The target is a RidA family protein from Alphaproteobacteria.

Target sequence: MTKIKTHYHERTELEKGFHFAQATKAGNLLFISGCISWDADGTVMGPGDWPVQVRNVYENLKRTLAEFGATFENVVKETVYTTDMEAIVANAAIRTEFLKDYTPPASTWVEIKRLVNADLLLEVEMTAVLS

Starting binder sequence: SSSGGSGAEKERRARIAAALAQVLLAVNSPTPEEVAKEAEELKYSDDQLEKTIKVLLKQAKQSKHEELIRRSREVAALLKELLARQQ

Here is the predicted structure of the unmutated complex.
Amino acid sequence: MTKIKTHYHERTELEKGFHFAQATKAGNLLFISGCISWDADGTVMGPGDWPVQVRNVYENLKRTLAEFGATFENVVKETVYTTDMEAIVANAAIRTEFLKDYTPPASTWVEIKRLVNADLLLEVEMTAVLS
Amino acid sequence: SSSGGSGAEKERRARIAAALAQVLLAVNSPTPEEVAKEAEELKYSDDQLEKTIKVLLKQAKQSKHEELIRRSREVAALLKELLARQQ
Repeated sequence: MTKIKTHYHERTELEKGFHFAQATKAGNLLFISGCISWDADGTVMGPGDWPVQVRNVYENLKRTLAEFGATFENVVKETVYTTDMEAIVANAAIRTEFLKDYTPPASTWVEIKRLVNADLLLEVEMTAVLS
Repeated sequence: SSSGGSGAEKERRARIAAALAQVLLAVNSPTPEEVAKEAEELKYSDDQLEKTIKVLLKQAKQSKHEELIRRSREVAALLKELLARQQ
């Protein structure tokens, strides 16, 4: 059987312009690029607004998974990058709203110096196993 | 006189150009002058310049980071000068 690699382009113009895919499928593995809170023009949605950005990121992850017939149940690994650990922990209930009904993924949370735009507060990448 | 596929392609290129300028400003950013020079060297069209100016001014109005506000406004002003020279 031929190896299958599928690119998913939610924000196609930006992804093509910067030469990356929102997700890549290899067999039954789905690798999701770090999702951030930005619009189709690459402008940050919700600058300085933790609840808005956390919600946007997990909504984006949910939509990306759904394009492959998946939910957060399929997610086996999550990495959360943030510029402020205290603030992301204070807003963790929003993440719980999305994940609470599913088997918890393996998860890493790290504080970093900056993201690609100074107004970004977090970026989340995920790996899923598709059936 | 339809603007179908041609209009969509211009919008796509304009979004990419605007996003590139934002990334150059945000990560290991060159000076505003260097960002504007890059747009000129990459031969940004009028549509690309107009979209980039609009996006940078939107970012400047919404951003919570003073340096990003200042740099966004400065690049937008330089791109307005470039646009005027091309027209």

Every structure here, and every gain, loss or tie in binding, is computed rather than measured.

The first trial makes Gln22Glu and Ala26Gly in the binder's helix 1 and Val55Leu in helix 3. Gln22 hydrogen-bonds to the target's backbone at Asp41 and Gly42, while Ala26 packs against the target's Asn117 and Val55 against its Asp41. Think of the set as a predicted downgrade to binding. The variant cannot be placed reliably on the target, so its contacts are unknown, though an acid near Asp41 and a helix-loosening glycine are plausible liabilities. The starting design remains the incumbent.

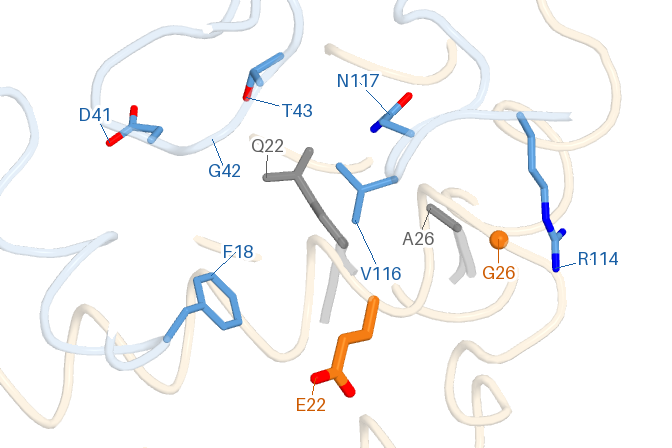
Gln22Glu and Ala26Gly laid onto the earlier pose near the target's Asp41, Gly42 and Asn117, with old side chains gray, new ones orange and target residues blue. These views use one predicted model apiece and draw its polar contacts as dashes; only those that persist from model to model count as bonds in the text.

Next come Arg12Ala and Val27Ser, both in helix 1. Arg12 rests on the target's Glu13, and Val27 grazes its Arg114. Should the pair be adopted, the target is predicted to be held about equally tightly. Neither new residue keeps a steady contact. Binder Lys51 loses its salt bridge to the target's Asp41, but binder Glu11 no longer sits near that like charge, so the effects may cancel. The incumbent stays.

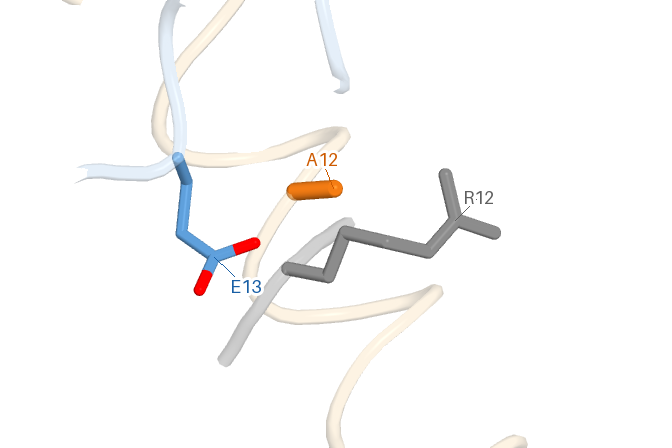
Arg12Ala near the target's Glu13, with the old binder laid onto the new pose.

The third trial combines Leu20Val in helix 1, Pro30Lys in the following loop and Thr52Val in helix 3. Only Leu20 has a steady contact, with the target's Phe18. In this variant, predicted recognition of the target is greatly improved over the incumbent. The binder shifts: Val20 lightly touches the target's Leu14 and Asp41, binder Ala17 settles on the target's Glu13, and binder Ala21 on its Gly17 and Phe18. Binder Arg12 and Arg15 lose their packing on Glu13 and Asp41, respectively, and binder Glu11 leaves Asp41. Lys30 and Val52 make no steady contact. The gain probably comes from reseating helix 1, though no single mutation can be credited. All three are carried forward.

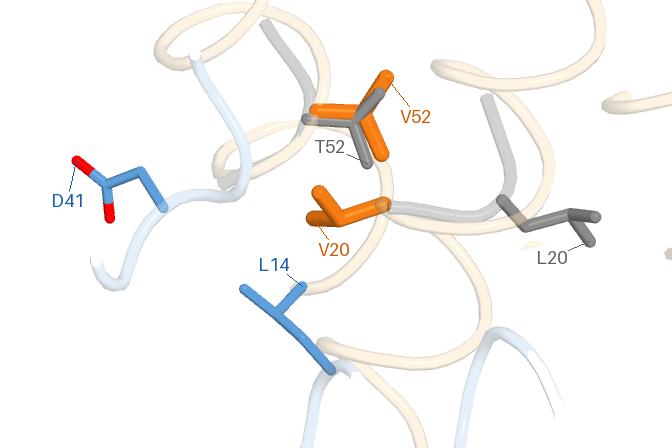
Leu20Val and Thr52Val with the target's Leu14 and Asp41, the old binder laid onto the new pose.

Asn28Gln in helix 1 is then paired with Thr31Ser in the loop. Asn28 hydrogen-bonds through its backbone to the target's Arg114 and also bonds to the target's Ala118 backbone; Thr31 has no steady partner. The thing to know about this pair is that it strengthens the modelled interaction. Gln28 gives up the Arg114 bond, keeps the Ala118 bond and packs against the target's Val116 and Asn117. Its extra reach is the likely benefit, since Ser31 stays out of contact. Both mutations join the incumbent.

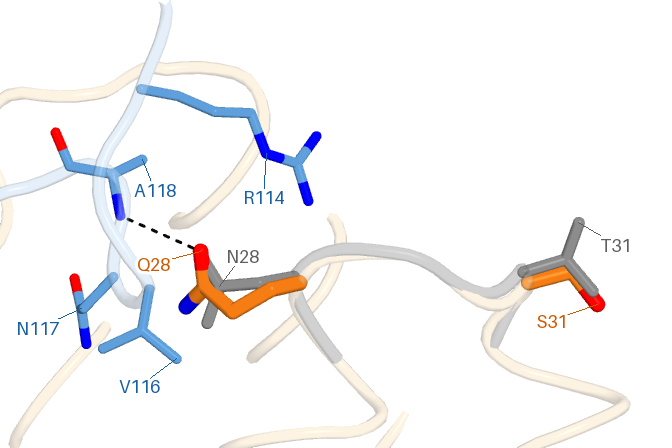
Asn28Gln and Thr31Ser with the target's Arg114, Val116, Asn117 and Ala118.

The fifth trial makes Ala14Leu in helix 1 and Val55Ala in helix 3. Ala14 brushes the target's Glu13, and Val55 lies against its Asp41. Think of these as a large predicted downgrade. Leu14 packs on the target's Glu13 and Lys16, and binder Arg13 pairs with Glu13. However, Ala55 only skims the target's Asp41 and Thr43, and binder Lys51 loses its salt bridge. A looser grip around Asp41 may outweigh the additions. Neither mutation is kept.

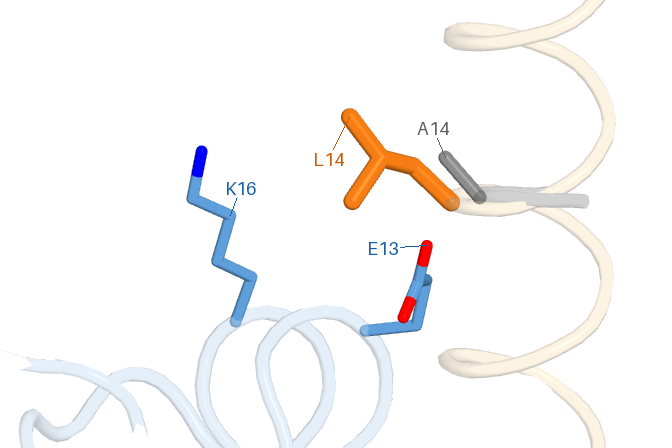
Ala14Leu beside the target's Glu13 and Lys16.

Ala21Val in helix 1 comes with Lys64Val in the loop after helix 3 and Leu68Ser in helix 4. Ala21 sits on the target's Gly17 and Phe18, Lys64 packs on its Pro47 and makes a backbone hydrogen bond to its Asp119, and Leu68 grazes target residues 117 to 119. Should these be adopted, the target is expected to be held more weakly. Val21 adds the target's Leu14 and Val64 keeps both contacts, but Ser68 loses touch and binder Gln28 leaves the target's Val116. Thinner packing on that target loop may be responsible. The incumbent stands.

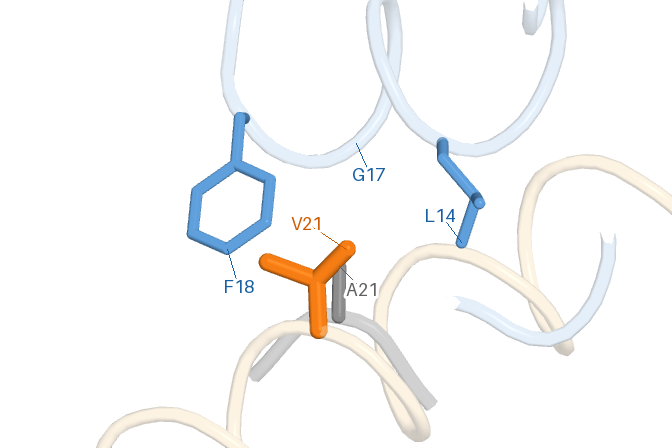
Ala21Val against the target's Leu14, Gly17 and Phe18.

The seventh trial makes Ala17Gly, Ala18Thr and Leu24Val, all in helix 1. Ala17 packs on the target's Glu13 and Leu14, Ala18 brushes its Gly17, and Leu24 covers its Gly42. In this variant, computed recognition is poorer than in the incumbent. All three new residues make only glancing contact. Shorter side chains at 17 and 24 remove packing, and all three replacements favor a helix less, either of which could explain the loss. The set is dropped.

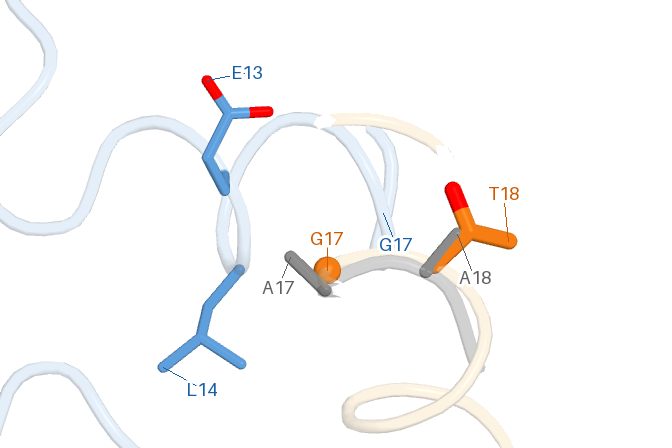
Ala17Gly and Ala18Thr near the target's Glu13, Leu14 and Gly17.

Leu25Ala in helix 1 is tried with Lys51Ile in helix 3. Leu25 lightly touches the target's Phe18 and Val116, and Lys51 forms a salt bridge with its Asp41. The thing to know about the pair is that it weakens the predicted interaction. Ala25 just reaches Phe18, Ile51 has no steady contact, and binder Val55 comes off Asp41. Removing the acid's charged partner probably contributes. The incumbent is unchanged.

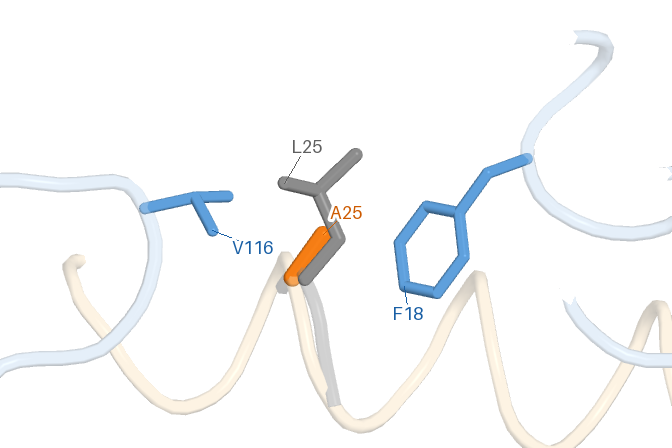
Leu25Ala near the target's Phe18 and Val116.

The ninth trial makes Gln59Glu in helix 3 and Leu68Ile in helix 4. Gln59 hydrogen-bonds to the target's Asn117, and Leu68 skims the same loop. Think of them as a downgrade to modelled binding. Glu59 keeps the bond and Ile68 packs on the target's Ala118, but binder Gln28 trades its Asn117 and Ala118 contacts for a bond to the target's Arg114. That rearrangement, or added negative charge facing an acidic surface, may be the cost. Both are discarded.

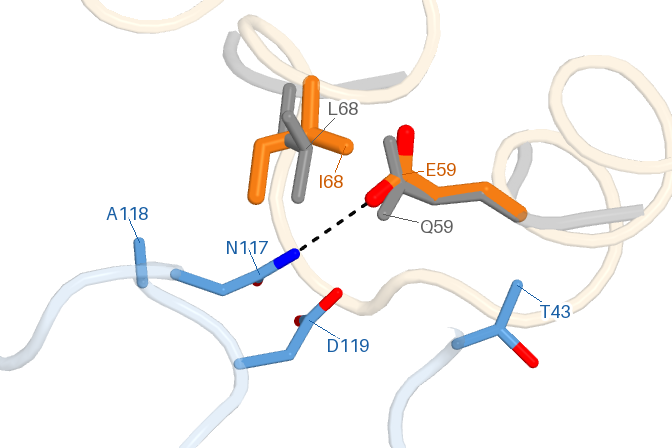
Leu68Ile and Gln59Glu with the target's Asn117, Ala118 and Asp119.

Ala21Met and Leu25Ala in helix 1 accompany Gln62Arg in helix 3. Ala21 lies on the target's Gly17 and Phe18, Leu25 grazes its Phe18 and Val116, and Gln62 grazes its Thr43, Val44 and Pro47. Should the three be adopted, the predicted hold on the target is weaker. Met21 reaches the target's Leu14, Phe18 and Trp38 but leaves Gly17, Ala25 loses contact, and Arg62 forms a salt bridge with the target's Asp39. The new contacts apparently do not replace the original close fit. None is retained.

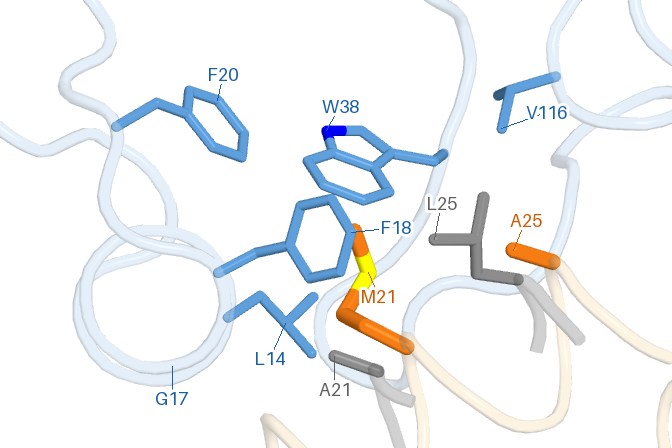
Ala21Met and Leu25Ala among the target's Leu14, Gly17, Phe18, Trp38 and Val116.

The eleventh trial pairs Ala17Leu in helix 1 with Lys51Glu in helix 3. Ala17 rests on the target's Glu13 and Leu14, and Lys51 bridges to its Asp41. In this variant, recognition is predicted to be poorer than in the incumbent. Leu17 finds no new partners, Glu51 has no steady contact, and binder Val55 again leaves Asp41, although binder Lys58 gains a hydrogen bond to the target's Thr43. Reversing the charge that faces Asp41 is a likely cause. The incumbent holds.

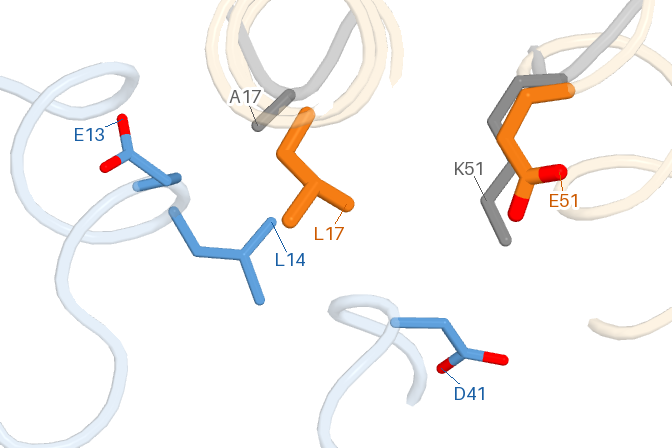
Ala17Leu and Lys51Glu with the target's Glu13, Leu14 and Asp41.

Gln28Tyr in helix 1 is combined with Val55Leu and Gln62Phe in helix 3. Gln28 engages the target's Val116, Asn117 and Ala118, Val55 packs on its Asp41, and Gln62 brushes its Thr43, Val44 and Pro47. The thing to know about this set is that it greatly weakens the computed interaction. Tyr28 keeps the Ala118 bond and packs on the target's Arg114 instead of Val116, Leu55 stays on Asp41, and Phe62 grazes only Pro47. The contacts do not explain so large a drop, though the added bulk may fit badly. The set is rejected.

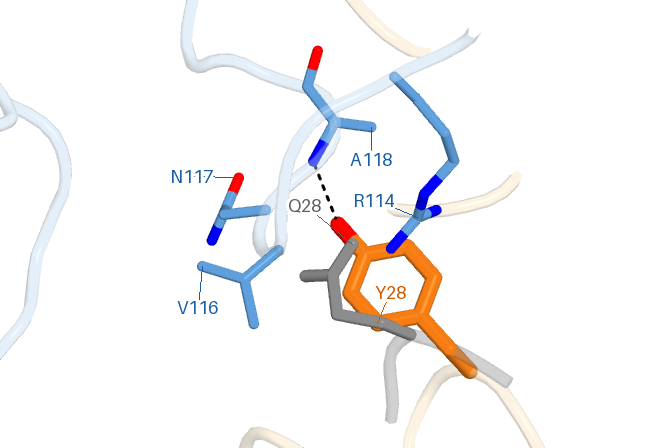
Gln28Tyr against the target's Arg114, Val116, Asn117 and Ala118.

The thirteenth trial makes Leu24Thr, Leu25Val and Gln28Glu in helix 1. Leu24 covers the target's Gly42, Leu25 skims its Phe18 and Val116, and Gln28 binds its 116 to 118 stretch. Think of this as a major downgrade to predicted binding. Thr24 loses contact, Val25 still skims, and Glu28 keeps the Ala118 bond but leaves Val116. Binder Ala21 also comes off the target's Gly17, and binder Val55 off its Asp41, suggesting that the whole face sits less snugly. Nothing is carried forward.

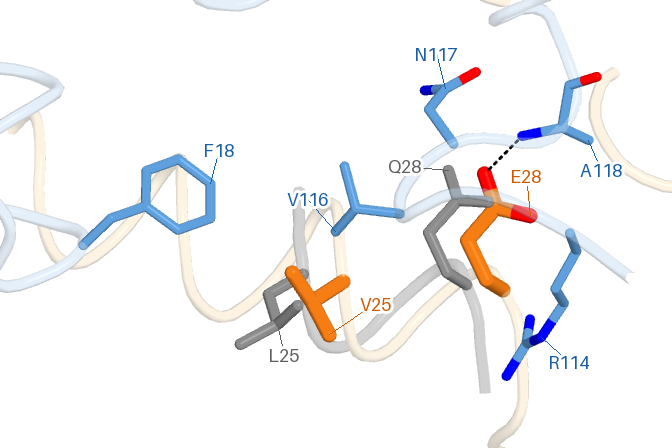
Gln28Glu and Leu25Val near the target's Phe18, Val116, Asn117 and Ala118.

Arg13Lys and Ala21Met in helix 1 come with Lys58Asn in helix 3. Arg13 brushes the target's Glu13, Ala21 packs on its Gly17 and Phe18, and Lys58 bridges to both its Asp39 and Asp41. Should these be adopted, the target is expected to be held far more weakly. Lys13 packs on Glu13 and Met21 again swaps Gly17 for the target's Leu14 and Trp38, while Asn58 merely grazes the target's Thr43. Losing both salt bridges probably accounts for much of the fall. The incumbent stays.

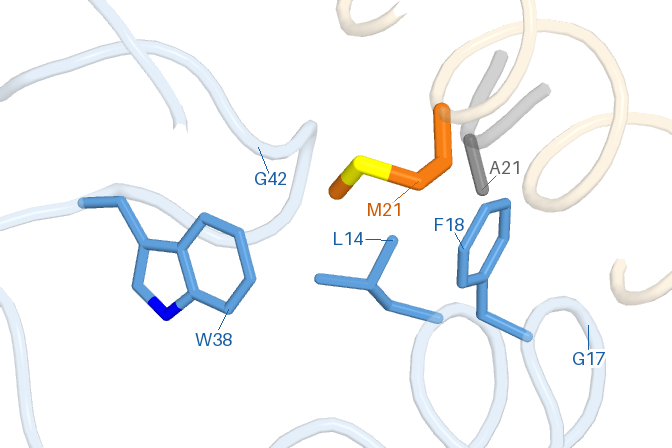
Ala21Met among the target's Leu14, Gly17, Phe18 and Trp38.

The fifteenth trial makes Leu25Gln in helix 1 and Leu68Pro in helix 4. Leu25 lightly touches the target's Phe18 and Val116, and Leu68 its residues 117 to 119. In this variant, modelled recognition is much poorer than in the incumbent. Gln25 packs on Phe18, Pro68 grazes only Ala118, and binder Gln28 loses its bond to the target's Ala118 backbone. Proline may distort helix 4, and a polar amide is a doubtful match for Phe18. Both are dropped.

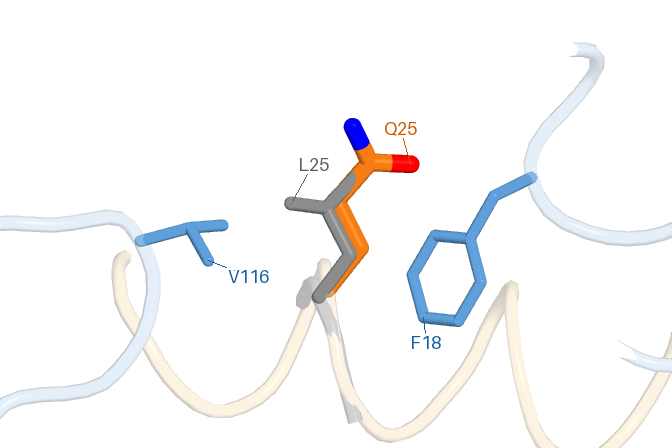
Leu25Gln near the target's Phe18 and Val116.

Leu25Phe in helix 1, Lys51Gln in helix 3 and Lys64Leu in the loop follow. Leu25 skims the target's Phe18 and Val116, Lys51 pairs with its Asp41, and Lys64 contacts its Pro47 and Asp119. The thing to know about them is that they weaken the predicted interaction. Phe25 packs on Val116 and Leu64 preserves both contacts, but neutral Gln51 only brushes Asp41. As with isoleucine and glutamate at 51, the missing salt bridge is a likely factor. None is kept.

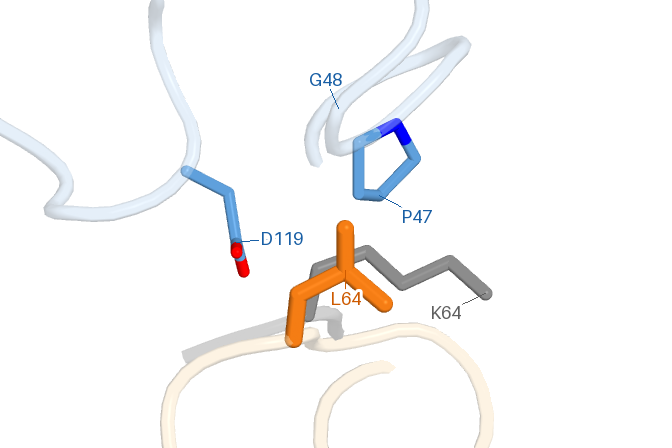
Lys64Leu beside the target's Pro47, Gly48 and Asp119.

The seventeenth trial makes Leu24Val in helix 1 and Val55Ile in helix 3, where the old residues pack on the target's Gly42 and Asp41, respectively. Think of the pair as a large downgrade to computed binding. Val24 only grazes the target's Phe18 and Gly42, while Ile55 stays on Asp41. Position 24 seems to need leucine's reach, but the contacts alone do not explain the size of the loss. The incumbent remains.

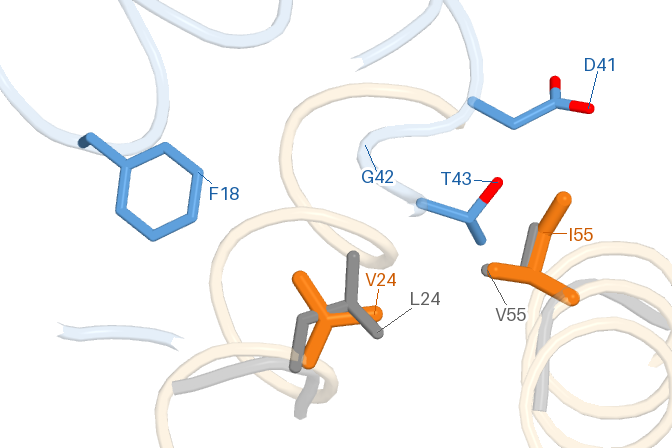
Val55Ile and Leu24Val around the target's Phe18, Asp41, Gly42 and Thr43.

Ala18Met and Gln28Leu both lie in helix 1. Ala18 brushes the target's Gly17, and Gln28 packs on its Val116 and Asn117 while bonding to its Ala118 backbone. Should the pair be adopted, the modelled hold on the target is weaker. Met18 packs on Gly17 and binder Leu25 on the target's Phe18, but Leu28 just skims the target's Arg114 and Ala118. Leucine's side chain cannot hydrogen-bond, and the extra packing apparently does not compensate. The pair is set aside.

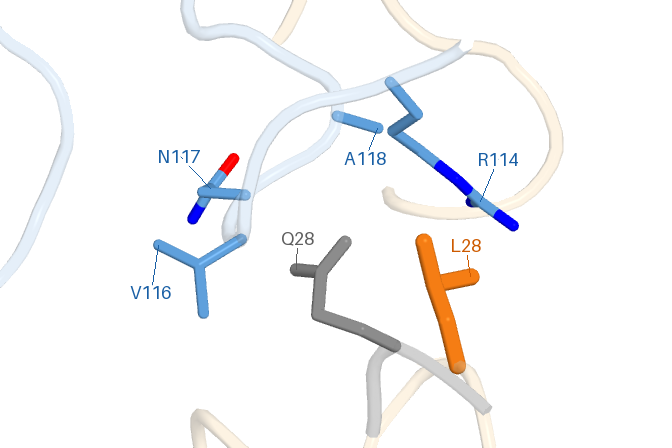
Gln28Leu near the target's Arg114, Val116, Asn117 and Ala118.

The nineteenth trial makes Ala17Val, Leu25Ala and Gln28Glu in helix 1. Ala17 sits on the target's Glu13 and Leu14, Leu25 grazes its Phe18 and Val116, and Gln28 holds its 116 to 118 stretch. In this variant, predicted recognition is poorer than in the incumbent. Val17 keeps the same partners, and Ala25 grazes only Phe18. Glu28 gains a salt bridge to the target's Arg114 and a hydrogen bond to its Asn117, but gives up Val116 and the Ala118 bond. With Ala25 also away from Val116, lost packing there may matter. The incumbent is retained.

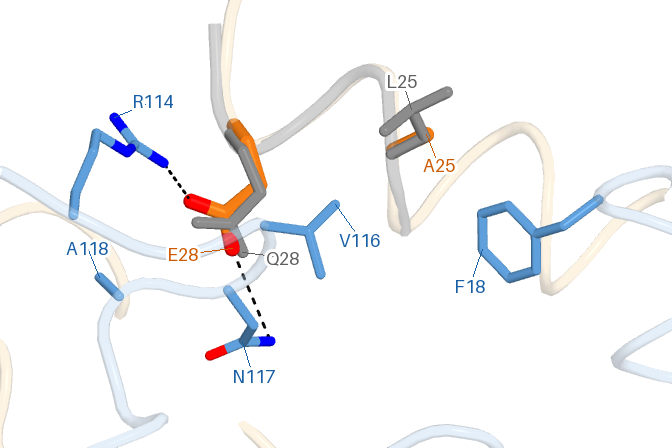
Gln28Glu and Leu25Ala near the target's Phe18, Arg114, Val116 and Asn117.

The best design overall carries Leu20Val, Asn28Gln, Pro30Lys, Thr31Ser and Thr52Val. It is predicted to bind far better than the starting design, with a confidently modelled interface.

Final binder sequence: SSSGGSGAEKERRARIAAAVAQVLLAVQSKSPEEVAKEAEELKYSDDQLEKVIKVLLKQAKQSKHEELIRRSREVAALLKELLARQQ

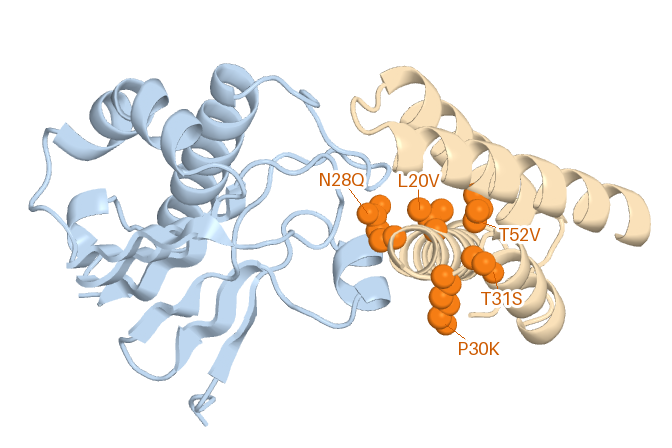
The final complex, with the target pale blue, the binder pale orange and side chains that differ from the start as orange spheres.

Because mutations were tried in groups, the preferences at single positions are inferences. Against the target's helix at Glu13, Leu14, Gly17 and Phe18, the predictions favor small nonpolar binder residues: Ala17, Val20 and Ala21. At the target's acidic loop, they favor binder Lys51 and Lys58 for salt bridges to Asp41, with Lys58 also reaching Asp39, plus binder Val55 on Asp41 and Leu24 over Gly42. At the target's 116 to 119 loop, they favor neutral polar partners: binder Gln28 for packing and the Ala118 backbone bond, Gln59 for Asn117, and Ser63 for Asp119. Binder Lys64 and His65 add backbone bonds to Asp119 and pack on the target's Pro47 and Ala118, respectively.

The predictions argue against removing the binder's positive charge at 51 or 58, enlarging 17 or 21, shortening 24, resizing 55, replacing Gln28, or putting glycine or proline into its helices. Binder Leu25 and Leu68 touch the target only lightly, yet every variant that replaces either is predicted to bind more weakly. Extra contacts tend not to pay when they come at the expense of the ones already holding these three target patches.